The target is ribosomal subunit interface protein, possibly a single domain of it.

Target sequence: MQVIVESKNLEVTKAIREFAEKQARKLSKLSGRITRIRLFLETIPKKRNDPHANTVTYEVEVPGKNVVITSKAVDMYEAIVAATNTAARRMRKQFEKKITKRRSKIEEE

Starting minibinder sequence: MSEEEREALREQLEDPLGSHLSMLKHQLVDLSNHLRENSMRDGAAAAKAAELIRNIGRNLRRIAELIRQIRAVQ

Predicted complex (target, then binder):
């Protein structure tokens, strides 16, 4: 499973990249079906305390389907955590839906 | 609330706590590097340092709340 962190800004530090990679690896532990996680980090340094100043877009590749999540926050670390949590919830919901259908079919036999 | 429900809730709070502690560690590295690499006589550099400190403060409040919630489950 591949993790790629991309940024359009020169302000993305090594510490931010390391944290982003650690958070993304938590998703890989939820499912072995994830083939690639790509994060896009963007900062708009216009306004102090702007809750939309930092954007994280998660692109999660699963065979047959890509899941895209976007989160914004006043701090890049907060945006990364929010996006990771949203992606984790979305992935868990999809896997639980599959498991429920499979169990129901077995029980009908 | 059963003991199994208490333990499950505690575990659900500990994962976000771990993420925010890791976040704090990385925020402190960023602040340290910024202070080392820049002069605070530069207004933009000073404003960035203040922003980093505010972000750390918000995270610390989040950490304190998570700890309070974990203790409340015991």
């Amino acid at each position: 499973m591949q993790v790629i962190v991309e940024s359009k800004n020169l302000e993305v530090t090594k510490a931010i990249r390391e944290f982003a990679e650690k958070q993304a690896r938590k998703l890989s532990k939820l499912s072995g079906r994830i083939t690639r996680i790509r994060l896009f980090l963007e900062t708009i340094p216009k306004k102090r305390n702007d809750p939309h100043a930092n954007t994280v877009t998660y692109e999660v590749e699963v065979p047959g389907k890509n899941v895209v999540i976007t989160s914004k926050a006043v701090d890049m670390y907060e945006a990364i955590v929010a996006a990771t949590n949203t992606a984790a919830r979305r992935m868990r919901k999809q896997f639980e839906k599959k498991i429920t259908k499979r169990r129901s079919k077995i029980e009908e036999e | 609330m059963s003991e199994e429900e208490r333990e499950a809730l505690r575990e659900q709070l500990e994962d976000p706590l771990g993420s925010h502690l890791s976040m704090l560690k990385h925020q402190l590295v960023d602040l340290s590097n910024h202070l080392r690499e820049n002069s605070m006589r530069d207004g933009a550099a000073a404003a960035k340092a203040a922003e980093l400190i505010r972000n750390i403060g918000r995270n610390l409040r989040r950490i304190a709340e998570l700890i309070r919630q974990i203790r409340a489950v015991q």

All structures and binding outcomes here are predicted from models of the target with the binder, not measured.

The first design puts proline in place of Met23, glutamate in place of Arg54 and glutamine in place of Arg58. It is a far poorer predicted binder than the starting sequence, which remains the reference, the best design so far. No reliable pose emerges. Met23 had rested against target Phe19, Tyr77 and Glu78, and Arg58 had formed a salt bridge with Glu78. Losing these, or straining the first helix with proline, could be responsible.

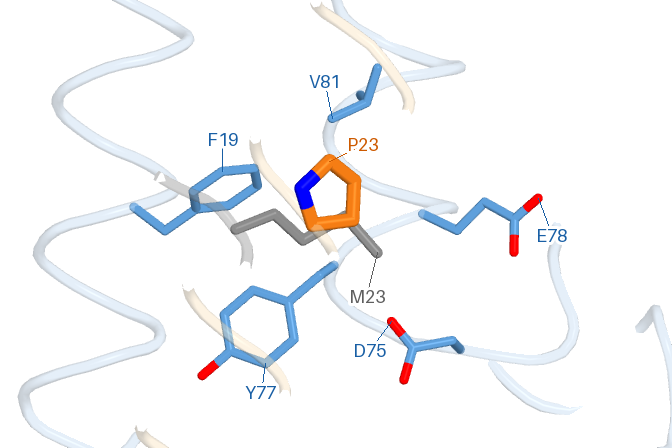
Proline (orange) in place of Met23 (gray), with target Phe19, Tyr77 and Glu78 in blue. In every panel, a dashed line is a polar contact in that particular model; the text counts only contacts that most of the models share.

Glutamate in place of Met23, proline in place of Gln27 and tyrosine in place of Glu51 give a much poorer predicted binder that cannot be placed with confidence. Glutamate would bring negative charge beside target Glu78, while proline can neither support the helix nor keep Gln27's hydrogen bond to target Asp75.

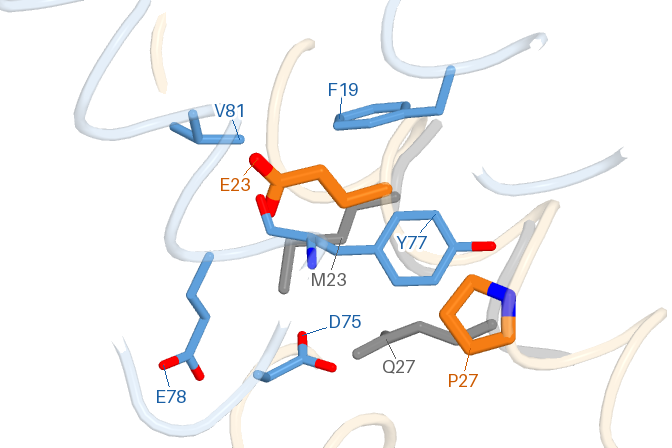
Glutamate and proline in place of Met23 and Gln27, overlaid on the reference pose by target Phe19, Asp75 and Tyr77.

With aspartate in place of Ser19, the design is a better predicted binder and becomes the reference. Serine hydrogen-bonded to target Gln23 and Lys26. Aspartate keeps the bond to Gln23 and forms a salt bridge with Lys26, which binder Asp15 gives up. The lysine may be better served by a charge at position 19.

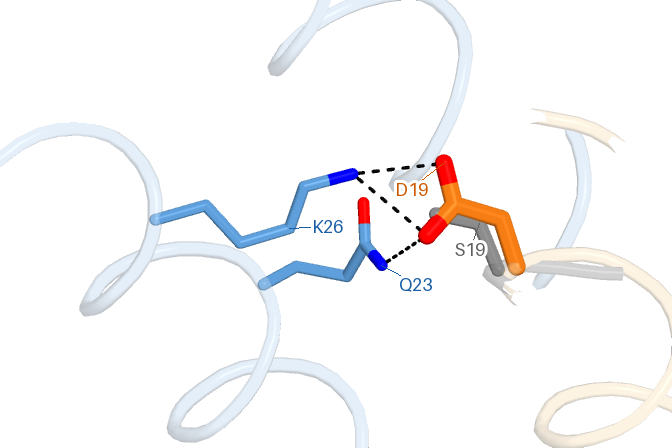
Aspartate in place of Ser19, with target Gln23 and Lys26.

Asparagine in place of His26 and lysine in place of Arg58 make a far poorer predicted binder, with no dependable pose. The histidine lay against target Ala15, Phe19 and Tyr77, a largely nonpolar patch that a small amide may cover badly. Lysine keeps the charge at 58, but may not reproduce arginine's pairing with target Glu78.

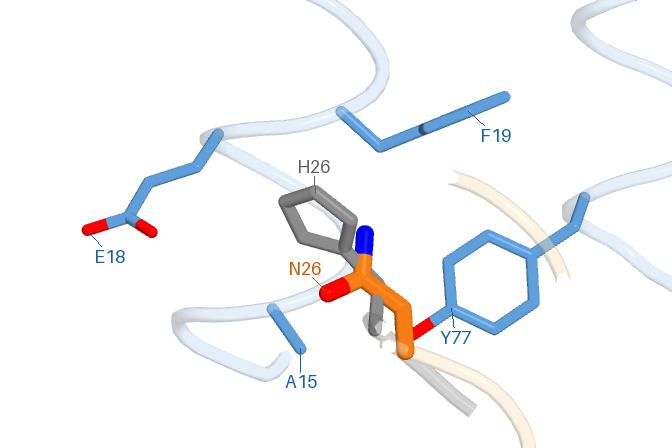
Asparagine in place of His26, near target Ala15, Phe19 and Tyr77.

Glutamine in place of Arg54 yields neither a better nor a poorer predicted binder, and the reference stands. It removes a positive charge near target Arg48 and only grazes target Asn49, so that repulsion seems to cost little.

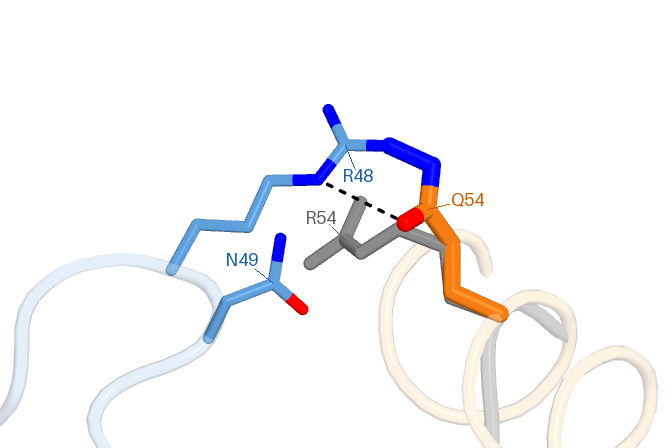
Glutamine in place of Arg54, with target Arg48 and Asn49.

The next design has tyrosine in place of His26, isoleucine in place of Gln27 and leucine in place of Asp30. It is a much poorer predicted binder, and its position on the target is uncertain. The new side chains at 27 and 30 cannot make the old hydrogen bonds to target Asp75, Thr13 and Tyr77, and tyrosine may crowd position 26.

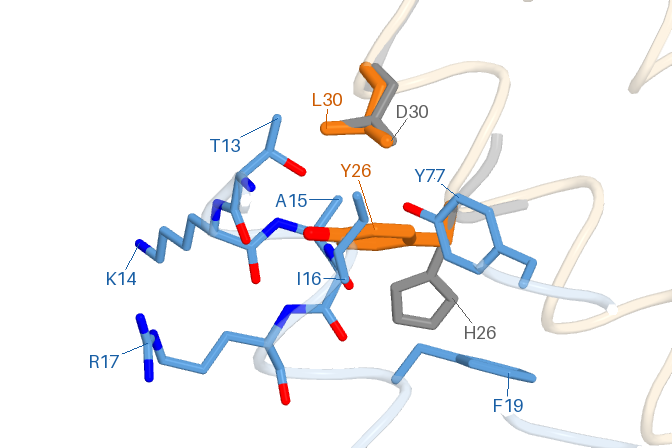
Tyrosine and leucine in place of His26 and Asp30, overlaid on the reference pose by target Thr13, Phe19 and Tyr77.

Aspartate in place of Ser22 with tyrosine in place of Asp30 produces a far poorer predicted binder, again without a trustworthy pose. Ser22 had hydrogen-bonded to target Lys22, which an aspartate should also suit. Suspicion falls more on the bulky ring at 30, where a short carboxylate had bonded to target Thr13 and Tyr77.

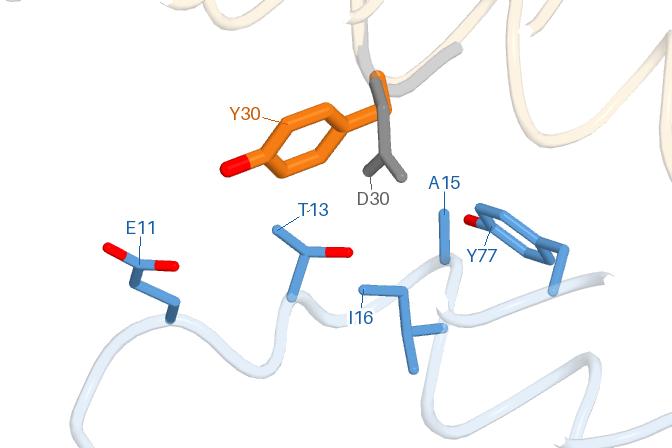
Tyrosine in place of Asp30, overlaid on the reference pose by target Thr13 and Tyr77.

Histidine in place of Lys48 and methionine in place of Arg58 leave a much poorer predicted binder. Position 48 loses only a glancing contact with target Glu11. Methionine brushes target Val74 but cannot form the salt bridge to Glu78, and binder Gln27 loses its bond to target Asp75. These polar losses are the likelier cause.

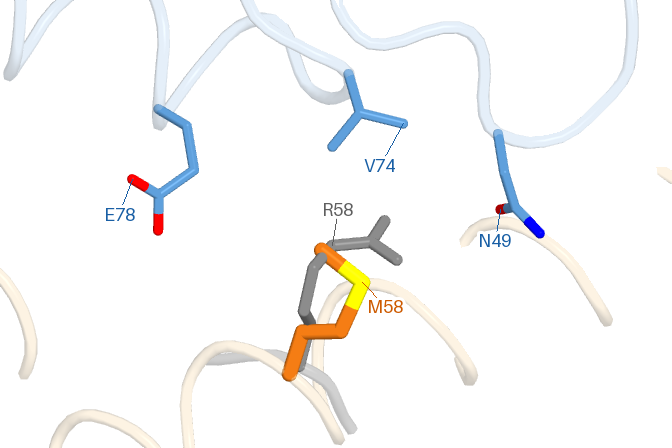
Methionine in place of Arg58, near target Val74 and Glu78.

A design with alanine in place of Val29, serine in place of Arg58 and glutamine in place of Arg62 is a far poorer predicted binder. Alanine hardly reaches target Ala15, where valine sat snugly, and serine makes no lasting contact. Gln62 hydrogen-bonds to target Glu78, apparently too little to offset the lost salt bridge and contacts. Binder His26 also loses its backbone hydrogen bond with target Tyr77, and binder Asp30 its packing against Thr13.

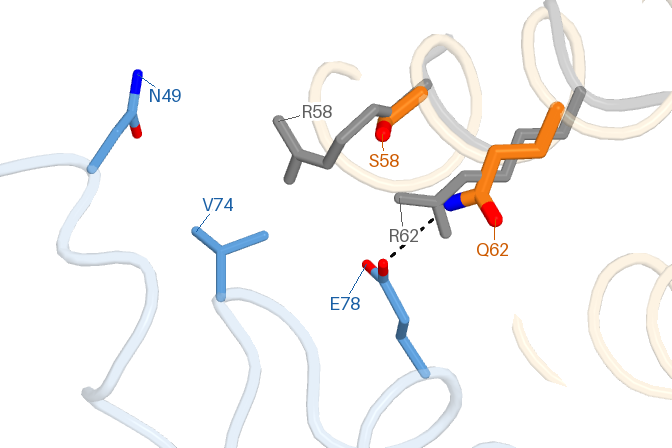
Serine and glutamine in place of Arg58 and Arg62, near target Val74 and Glu78.

Glutamate in place of Asp30, alone, makes a poorer predicted binder. The longer side chain still bonds to target Tyr77 but leaves Thr13 for Ile16. Binder His26 gains contact with target Glu18, while its backbone bond with Tyr77 and the salt bridge from Arg58 disappear. With the charge unchanged, length appears to be what matters.

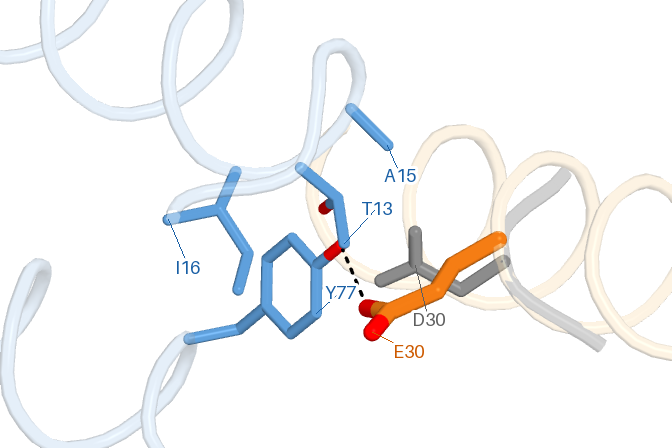
Glutamate in place of Asp30, with target Thr13, Ile16 and Tyr77.

Alanine in place of Ser22 and glutamate in place of Lys48 give a much poorer predicted binder. Alanine meets target Phe19 but cannot hydrogen-bond to Lys22. Position 48 loses its faint contact with target Glu11, which may repel the new charge, and binder Asp30 no longer nestles against target Thr13.

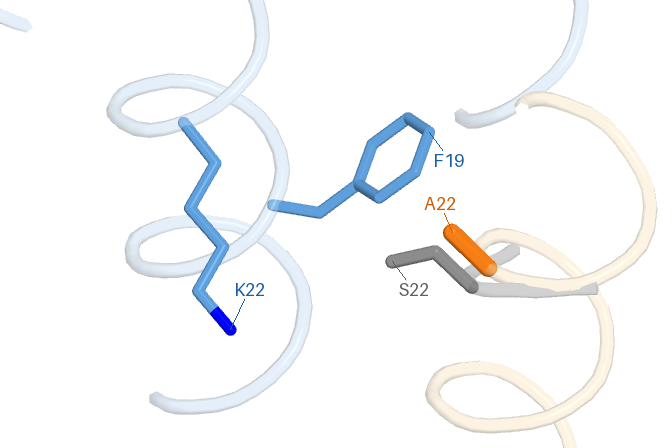
Alanine in place of Ser22, with target Phe19 and Lys22.

With alanine in place of both Asp19 and Arg62, the design is a far poorer predicted binder. Position 62 has no stable contact before or after, so the likelier cost is at 19, where a methyl group cannot bond to target Gln23 or Lys26. Binder Asp30 again loses its packing against target Thr13.

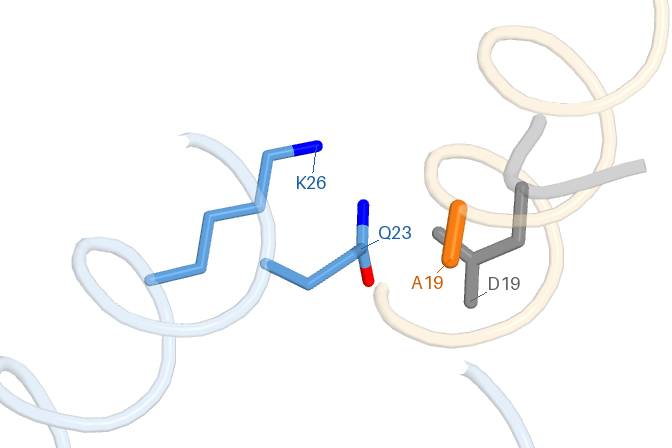
Alanine in place of Asp19, with target Gln23 and Lys26.

Arginine in place of Asp19 and tyrosine in place of Arg58 result in a much poorer predicted binder. Arg19 stretches along target Gln23, Val81 and Thr84 and hydrogen-bonds to Asn85, while Tyr58 finds no steady partner. The added surface does not seem to repay the lost salt bridges to target Lys26 and Glu78, or binder Gln27's lost bond to Asp75.

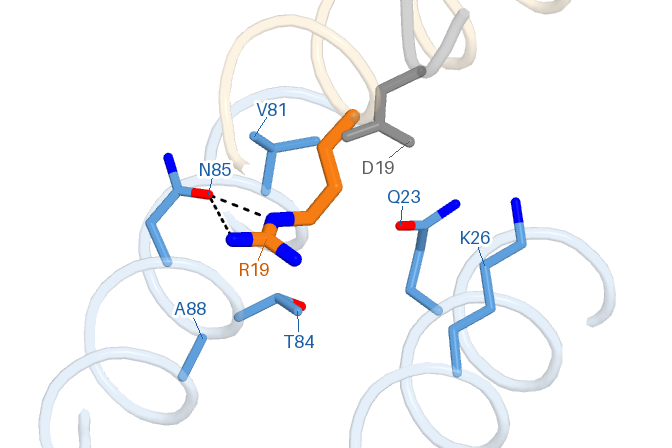
Arginine in place of Asp19, with target Gln23, Lys26, Val81, Thr84 and Asn85.

Valine in place of Ser22, asparagine in place of Gln27 and tyrosine in place of Arg62 make a far poorer predicted binder with an unresolved pose. Valine cannot keep serine's bond to target Lys22, and asparagine may fall short of target Asp75. Both also favor helices only weakly.

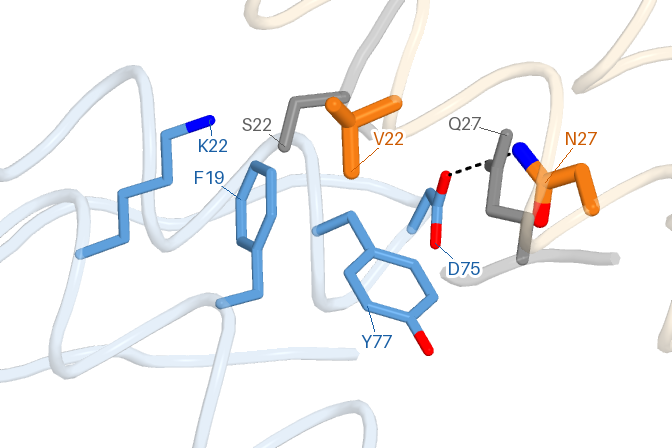
Valine and asparagine in place of Ser22 and Gln27, near target Phe19, Lys22, Asp75 and Tyr77.

Aspartate in place of Ser22, now with arginine in place of Leu60, gives a better predicted binder, and both substitutions enter the reference. The hydrogen bond to target Lys22 becomes a salt bridge, and Asp22 also leans on target Phe19. Position 60 stays clear of the target, so aspartate is the likelier contributor. This also suggests that Tyr30 was the problem in the earlier pairing.

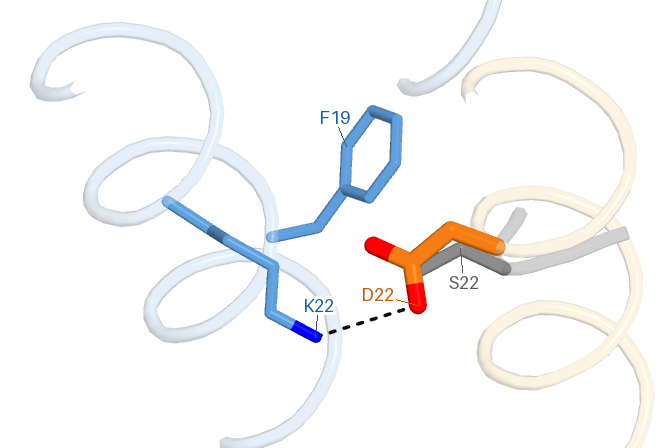
Aspartate in place of Ser22, with target Phe19 and Lys22.

Tyrosine in place of Gln12, asparagine in place of Asp19 and isoleucine in place of His26 together make a better predicted binder, the new reference. The pose shifts. Tyr12 lies against target Arg89, where glutamine had no partner. Asn19 trades the salt bridge for hydrogen bonds to target Lys26 and Asn85, and sits against Gln23 and Val81. Ile26 gives up target Ala15 and the backbone bond but offers a nonpolar face to Phe19 and Tyr77.

Elsewhere, binder Asp15 pairs with target Arg92, binder Glu11 meets Arg89, and binder Asp22 leaves Phe19 and now pairs with Lys26. The broader footprint may outweigh binder Gln27's lost contacts and the approach of binder Glu7 to the like-charged target Glu96, though no single substitution can be credited.

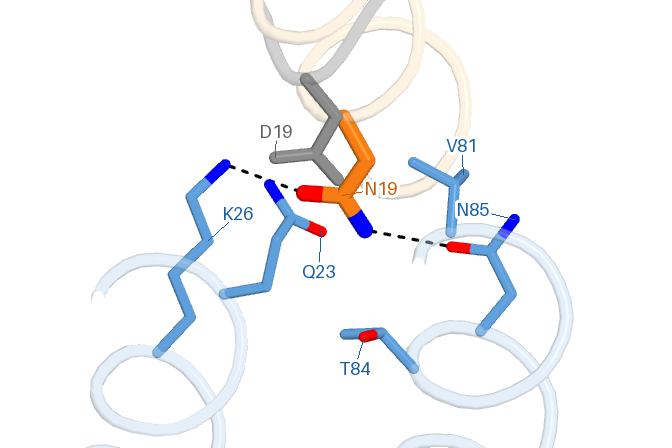
Asparagine in place of Asp19, with target Gln23, Lys26, Val81 and Asn85.

This design is the best overall, a far better predicted binder than the start, with a confidently modeled interface. It carries the substitutions Tyr12, Asn19, Asp22, Ile26 and Arg60.

Final sequence: MSEEEREALREYLEDPLGNHLDMLKIQLVDLSNHLRENSMRDGAAAAKAAELIRNIGRNRRRIAELIRQIRAVQ

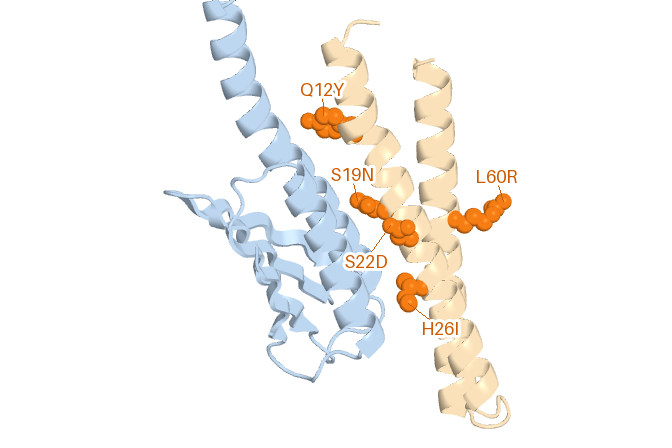
The final complex, with the target pale blue, the binder pale orange and side chains that differ from the start as orange spheres.

The predictions favor a nonpolar center, with binder Met23 and Ile26 covering target Phe19 and Tyr77, ringed by polar partners. Binder position 19 suits a short hydrogen-bonding side chain, aspartate or asparagine, and position 22 an acid within reach of target Lys22 or Lys26. The favored designs keep Asp30 at target Tyr77 and Arg58 at target Glu78, and the best also holds Asn55 against target Asp75 and extends through Tyr12 and Asp15 to target Arg89 and Arg92.

They disfavor lengthening Asp30, even to glutamate. Replacing Arg58, putting proline in the first helix, and using alanine or arginine at 19 or nonpolar residues at 22 also look best avoided, although each was seen only alongside other substitutions.